A binder for this site on a bacterial MafI family immunity protein has to accommodate acidic helices and exposed hydrophobic side chains at once. Carboxylates are costly to pull out of water unless they receive polar partners, while the nonpolar groups beside them favor being covered. The binder here is a nanobody. All structures and changes in binding come from computer predictions, not experiments.

Target sequence: MTLATDIYAIISKIEKLHFEDPKVYDYWDDLAQVLSADEKATIQFLSRSEDKEIIDHICSVFDDVAYNLNSHEFILCIESLQTKFPDLLLAPMIEAAREAINLDEDES

Starting nanobody: EVKLVESGGGLVQPGGSLRLSCAASGSIFRILSMGWYRQTPGKQRDLVADINYAGDTYYGDSVKGRFTISRDNTKNTVYLQMNSLKPEDTAVYYCYGFFSRGLLYWGQGTQVTVSS

Numbering runs sequentially along each chain, not by an antibody scheme. At the start, binder S33, Y37, D50, Y58, Y96 and L104 gather around a target loop bearing H18 and F19. Binder R30 forms a salt bridge with target E53, and binder R101 forms one with target D56. Each variant is made from, and compared with, the best design so far, called the parent sequence.

The first variant makes two CDR2 changes, Y53H and A54N, and computed binding goes down. In the parent sequence, Y53 rests against target E15, while A54 only grazes target E15 and K16. The variant cannot be placed reliably on the target, so its contacts are unknown and neither change can be singled out.

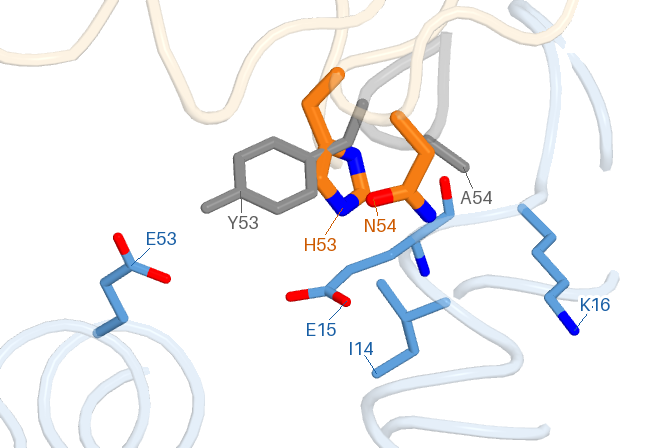
Y53H and A54N overlaid on the parent pose near target I14, E15, K16 and E53, with old side chains gray, new ones orange and target residues blue. Only one of the repeated predictions is pictured each time, with dashes for its possible hydrogen bonds; a bond that most other predictions lack is treated as absent in the text.

F29L in CDR1, Y53W in CDR2 and S100T in CDR3 leave predicted affinity about the same. The larger W53 keeps target E15, reaches target D56 and H57, and hydrogen-bonds to target E53. However, binder R30 loses its salt bridge, and T100 trades a hydrogen bond to target D56 for packing against target S60. Position 29 stays peripheral. Gains and losses may cancel, and the parent sequence stays.

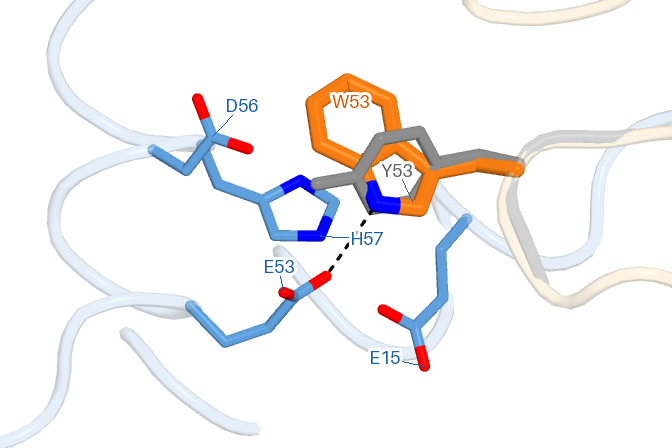
Y53W beside target E15, E53, D56 and H57, with the old binder overlaid on the new pose.

Changing the binder's own D56, in CDR2, gives D56Y, and predicted affinity decreases. The aspartate makes only glancing contact with target K16 and H18, and the variant has no dependable pose, so the contacts do not explain the loss.

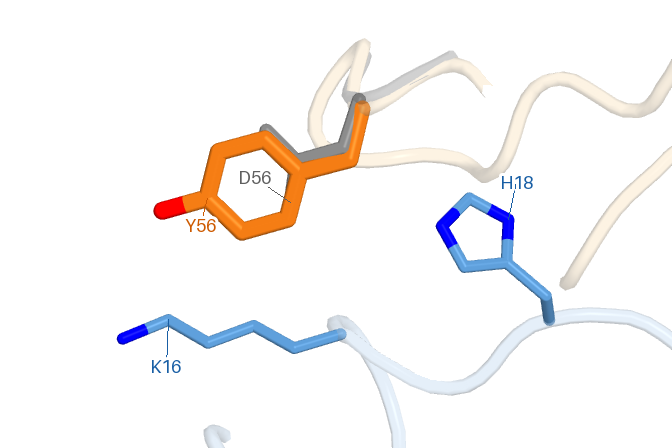
Binder D56Y overlaid on the parent pose near target K16 and H18.

With Y96I and R101Y in CDR3, computed binding goes down. Y96 normally lies against target F19. R101 pairs with target D56, contacts C59 and M93, and hydrogen-bonds to the target backbone at L88 and L89. Tyrosine lacks arginine's charge and multiple donors, a plausible cost, but the new pose is uncertain and Y96I may contribute.

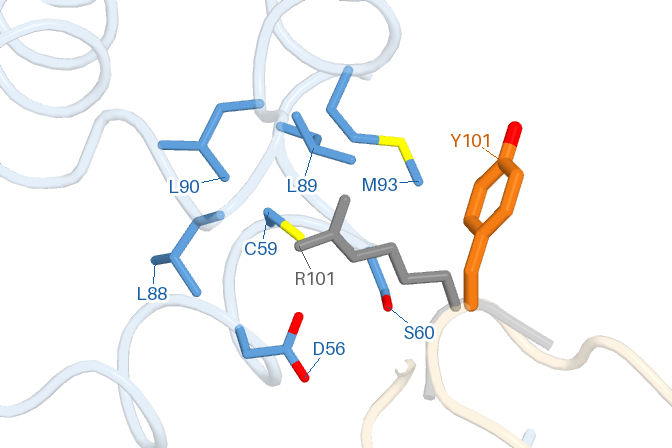
R101Y overlaid on the parent pose among target D56, C59, S60, L88, L89 and M93.

R30I in CDR1 comes with N52S in CDR2, and predicted affinity increases sharply. I30 gives up the salt bridge but lies against target E53, D56 and H57, and its backbone hydrogen-bonds to that aspartate. The shorter S52 bonds to the target backbone at E15 instead of K16. Binder Y53 gains a backbone-to-backbone bond with E15, while binder I28 and S33 gain packing on target D87 and F19, respectively. Smaller side chains may let both loops settle closer. This variant becomes the parent sequence.

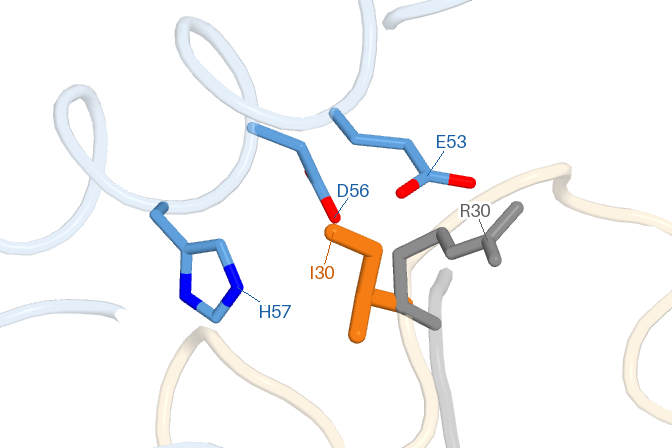
R30I beside target E53, D56 and H57.

Pairing I30H in CDR1 with S100R in CDR3 sends computed binding far down. H30 hydrogen-bonds to target D56 and H57, but the bond from its backbone is gone. R100 forms a salt bridge with target D56 and reaches the L88 and L89 backbone, the site binder R101 used at the start. Despite gains elsewhere, binder S33 loses its hold on target F19 and binder I28 leaves target L88. The new contacts may come at the expense of the overall fit.

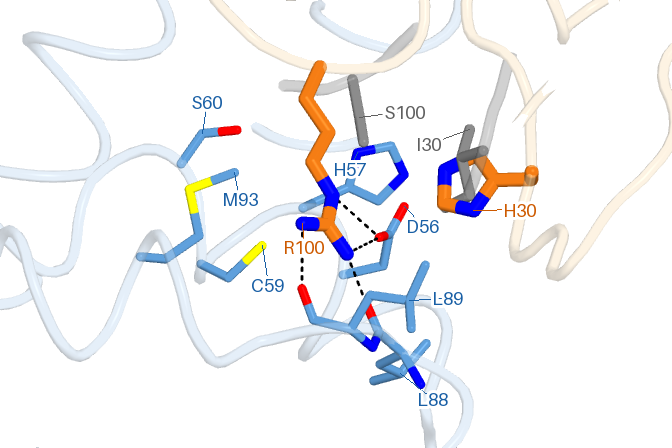
S100R and I30H among target D56, H57, C59, S60, L88, L89 and M93.

Predicted affinity also decreases steeply with F29D and I30Y in CDR1 plus S100Q in CDR3. In the parent sequence, F29 contacts target L89, while I30 and S100 both hydrogen-bond to target D56. No reliable pose emerges. Added bulk and negative charge near an acidic helix could each be responsible.

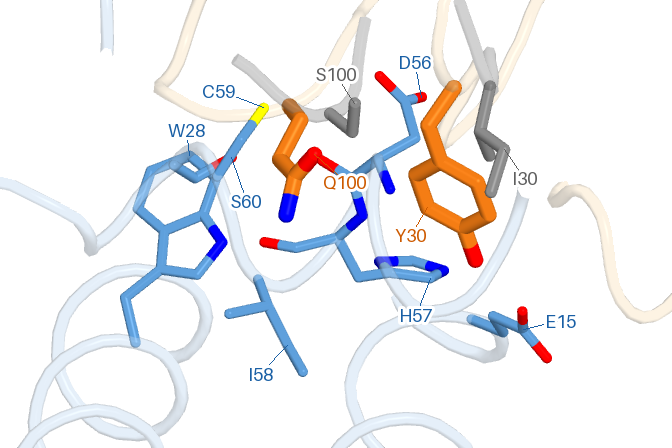
S100Q and I30Y overlaid on the parent pose near target E15, W28, D56, H57 and S60.

The next variant changes each CDR in turn, with F29S, Y53R and L104T, and computed binding goes up. S29 exchanges packing on target L89 for a hydrogen bond to target D56. R53 keeps the backbone bond to target E15 and forms salt bridges with both E15 and E53, a natural match for neighboring carboxylates. T104 still touches target F19, now joined by binder W106, and binder F98 gains target V24. The individual contributions are unresolved, and all three changes are carried forward.

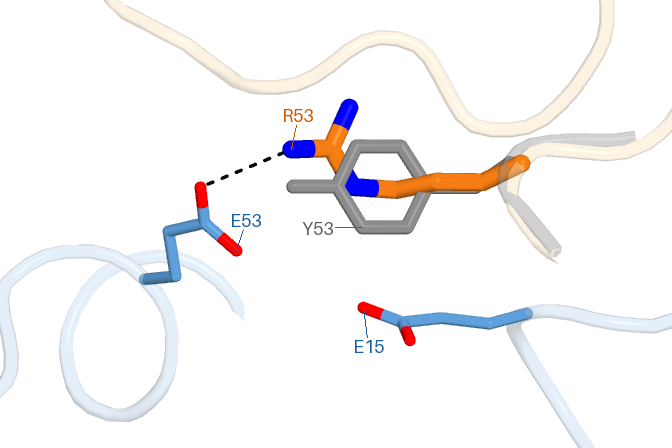
Y53R with target E15 and E53.

For binder D56S in CDR2 with Y96W in CDR3, predicted affinity decreases. S56 remains at the fringe of target K16 and H18, and W96 meets target F19 as tyrosine did. The cost may be indirect, since binder S52 loses its bond to the target E15 backbone and binder Y58 leaves target H18.

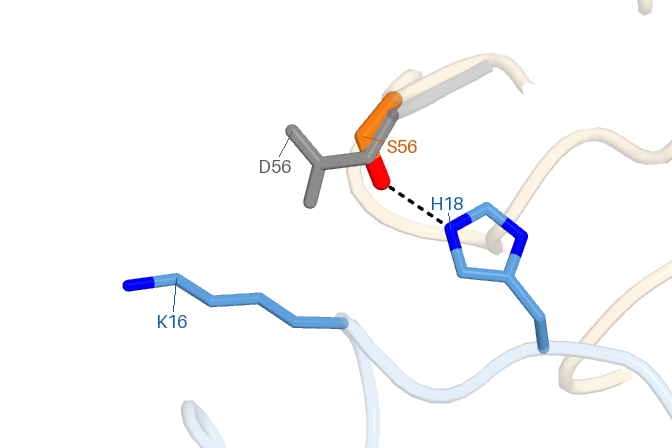
Binder D56S near target K16 and H18.

I30L and L32F in CDR1, together with S100N in CDR3, bring computed binding down a long way. F32 extends beyond target I14 to V24, W28 and H57, but L30 loses target E53, and N100 bonds to target D56 without holding S60. Binder S29 and R101 each lose a hydrogen bond, and binder F98 loses target V24. The larger side chains may displace useful neighbors.

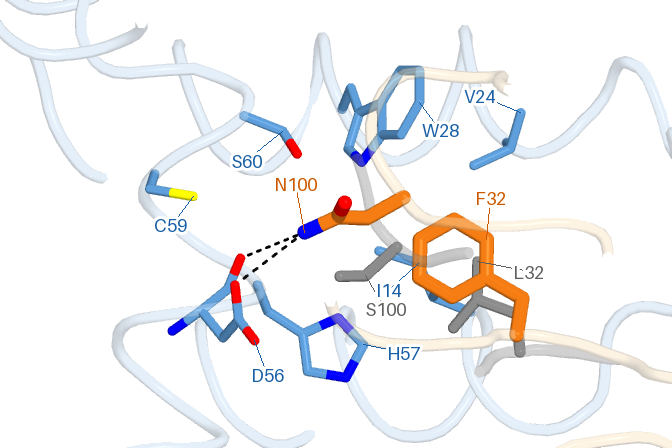
L32F and S100N among target I14, V24, W28, D56, H57 and S60.

R101E alone reverses a charge in CDR3, and predicted affinity decreases. The salt bridge to target D56 and the bonds to the L88 and L89 backbone vanish, leaving E101 just brushing target S60 and M93. Binder S29 also loses its hydrogen bond. A site lined with a carboxylate and backbone carbonyls probably calls for a positively charged donor.

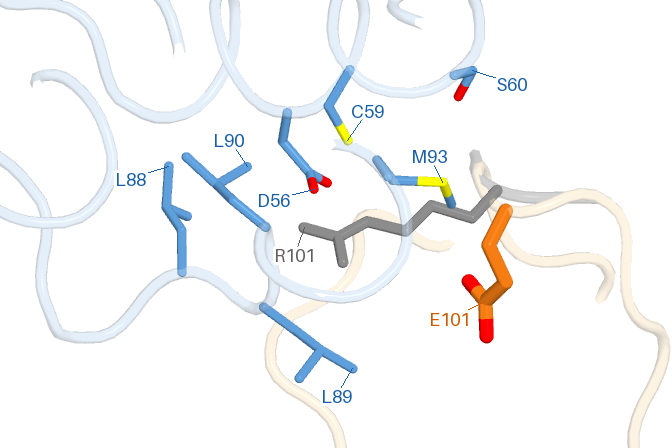
R101E among target D56, C59, S60, L88, L89 and M93.

With Y96D at the base of CDR3, computed binding is essentially unchanged. Aspartate still contacts target F19. Binder F98 and T104 gain packing on target E20, while binder S29 and S52 lose hydrogen bonds. An aromatic ring appears dispensable here, but the change is not kept.

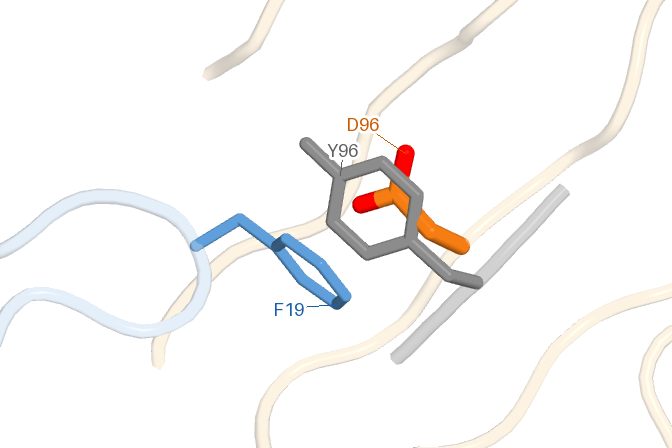
Y96D beside target F19.

Combining D50Y in CDR2 with G102E in CDR3 greatly decreases predicted affinity. D50 hydrogen-bonds to target H18 and the F19 backbone, whereas G102 hardly reaches target W28. The variant's placement is uncertain. Tyrosine may disrupt the compact polar contact, or position 102 may lack room for a side chain.

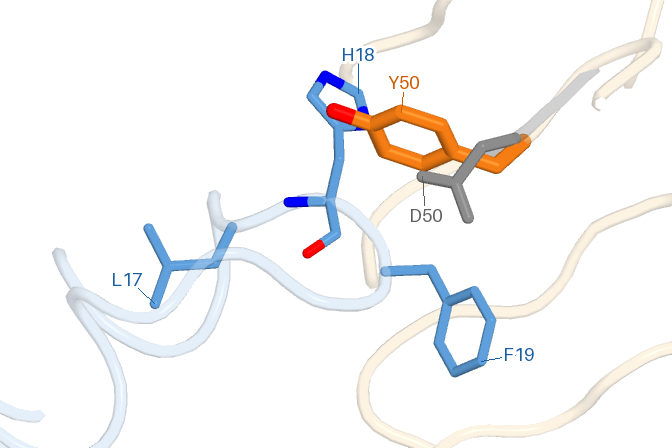
D50Y overlaid on the parent pose near target L17, H18 and F19.

S52N restores the starting residue in CDR2, and computed binding goes down. The hydrogen bond shifts from the target backbone at E15 back to K16. N52 also touches target H18, while binder S33 loses that contact. This single reversal supports a benefit from serine itself, perhaps because its shorter reach suits the E15 backbone.

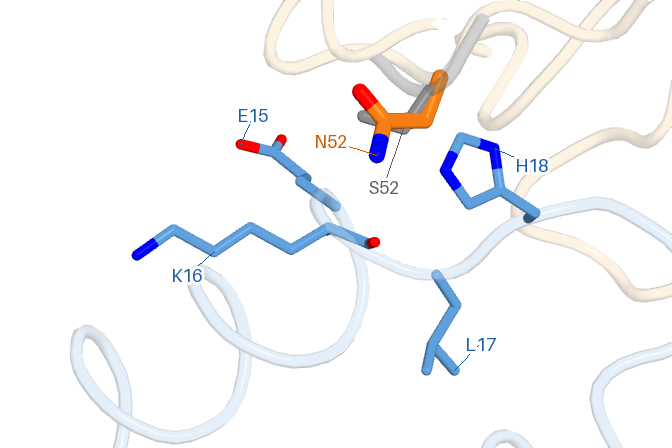
S52N alongside target E15, K16, L17 and H18.

Y58K changes the far end of CDR2, and predicted affinity increases. Lysine lies against target H18 just as tyrosine did, so the contacts offer no explanation. Added positive charge may suit this acidic target at longer range, although no new salt bridge appears. K58 joins the parent sequence.

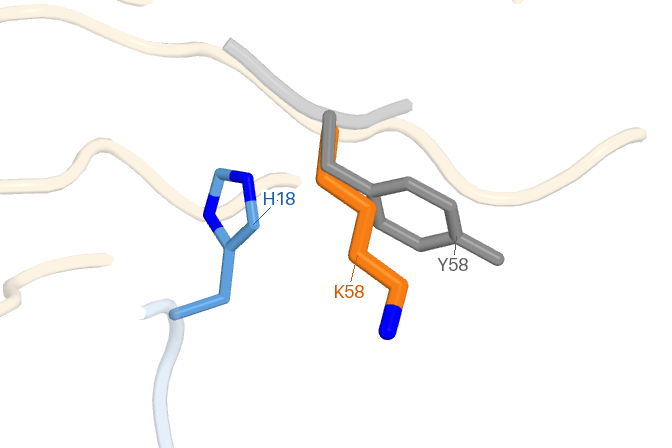
Y58K beside target H18.

When I30R restores the starting residue in CDR1, computed binding goes down sharply. Arginine keeps the packing on target E53 and D56 and the backbone hydrogen bond, but its original salt bridge does not return, and binder I28 loses target L89. These small differences hardly account for the size of the drop. Possibly, with binder R53 now paired to target E53, a second arginine sheds water without gaining a partner.

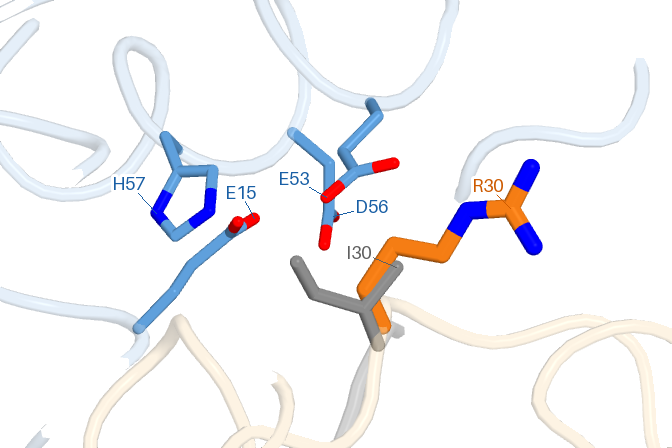
I30R among target E15, E53, D56 and H57.

S33E in CDR1 and D50S in CDR2 move a carboxylate from one loop to another, and predicted affinity decreases greatly. Both new residues hydrogen-bond to target H18, and E33 keeps the bond to the F19 backbone. Yet position 33 stops packing against F19, position 50 loses its H18 packing and F19 bond, and binder S29 releases target D56. The placement of these polar groups seems to matter.

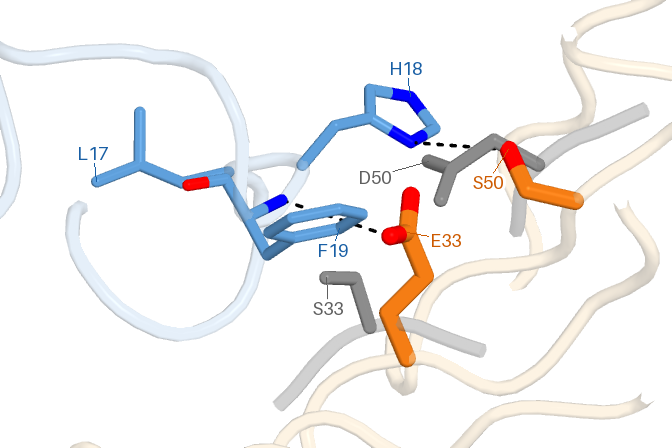
S33E and D50S with target L17, H18 and F19.

Computed binding holds roughly steady with S33P in CDR1. Proline cannot donate serine's hydrogen bond to the target F19 backbone, but it preserves the packing against H18 and F19. A compact shape may count for more than that bond. The parent sequence retains serine.

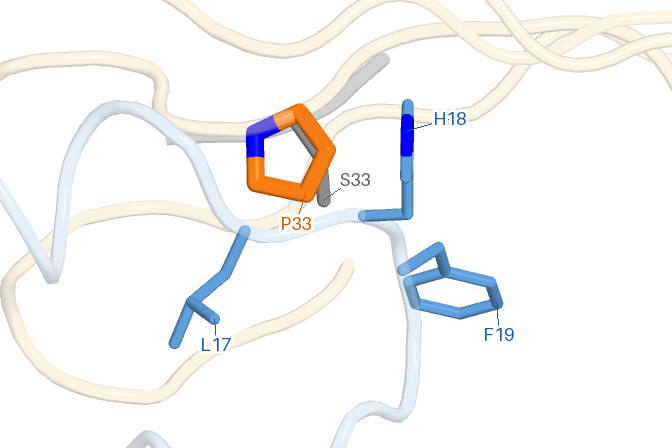
S33P with target L17, H18 and F19.

K58H in CDR2 with G102L in CDR3 produces a large decrease in predicted affinity. H58 still meets target H18, L102 adds packing on target Y25 and W28, and binder I28 gains target D87. Meanwhile binder S29 loses its bond to target D56, and binder S33 its packing on target F19. Leucine may shift the binder, or the loss of lysine's charge may matter; this variant cannot separate the two.

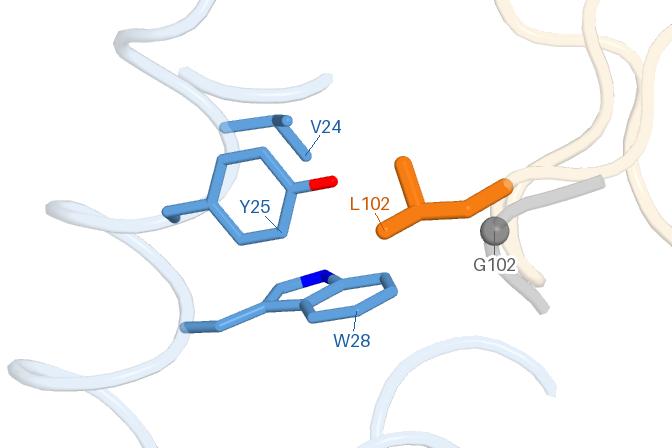
G102L near target V24, Y25 and W28.

The best design overall carries F29S, R30I, N52S, Y53R, Y58K and L104T. Its predicted affinity is far above that of the starting nanobody, and its interface is modelled with confidence.

Final nanobody: EVKLVESGGGLVQPGGSLRLSCAASGSISIILSMGWYRQTPGKQRDLVADISRAGDTKYGDSVKGRFTISRDNTKNTVYLQMNSLKPEDTAVYYCYGFFSRGLTYWGQGTQVTVSS

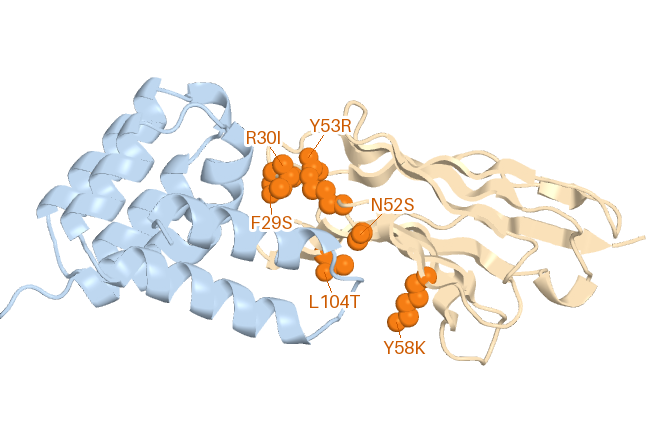
The final complex, with the target pale blue, the binder pale orange and side chains that differ from the start as orange spheres.

At the target's acidic helices, the predictions favor positive charge in particular places: binder R101 against target D56 and the L88 and L89 backbone, and binder R53 between target E15 and E53, though R53 is never tested alone. At binder position 30 they strongly favor compact, nonpolar isoleucine over arginine, despite the surrounding acids. Small polar residues complete this side, with binder S52 bonding to the target E15 backbone and binder S29 and S100 to target D56.

Around target H18 and F19, the predictions favor a binder with aspartate at 50, a small residue at 33 and lysine at 58. Binder Y37, Y96, F98, T104 and W106 cover the phenylalanine, although position 96 can do without its ring. The clearest things to avoid are an acid at 101, arginine at 30 and asparagine at 52. Added bulk at binder positions 32, 50, 100 and 102 is also suspect, on the evidence of combined changes only, and tyrosine at binder position 56 is disfavored. Extra contacts from a larger side chain often come with lower predicted affinity when existing ones are lost.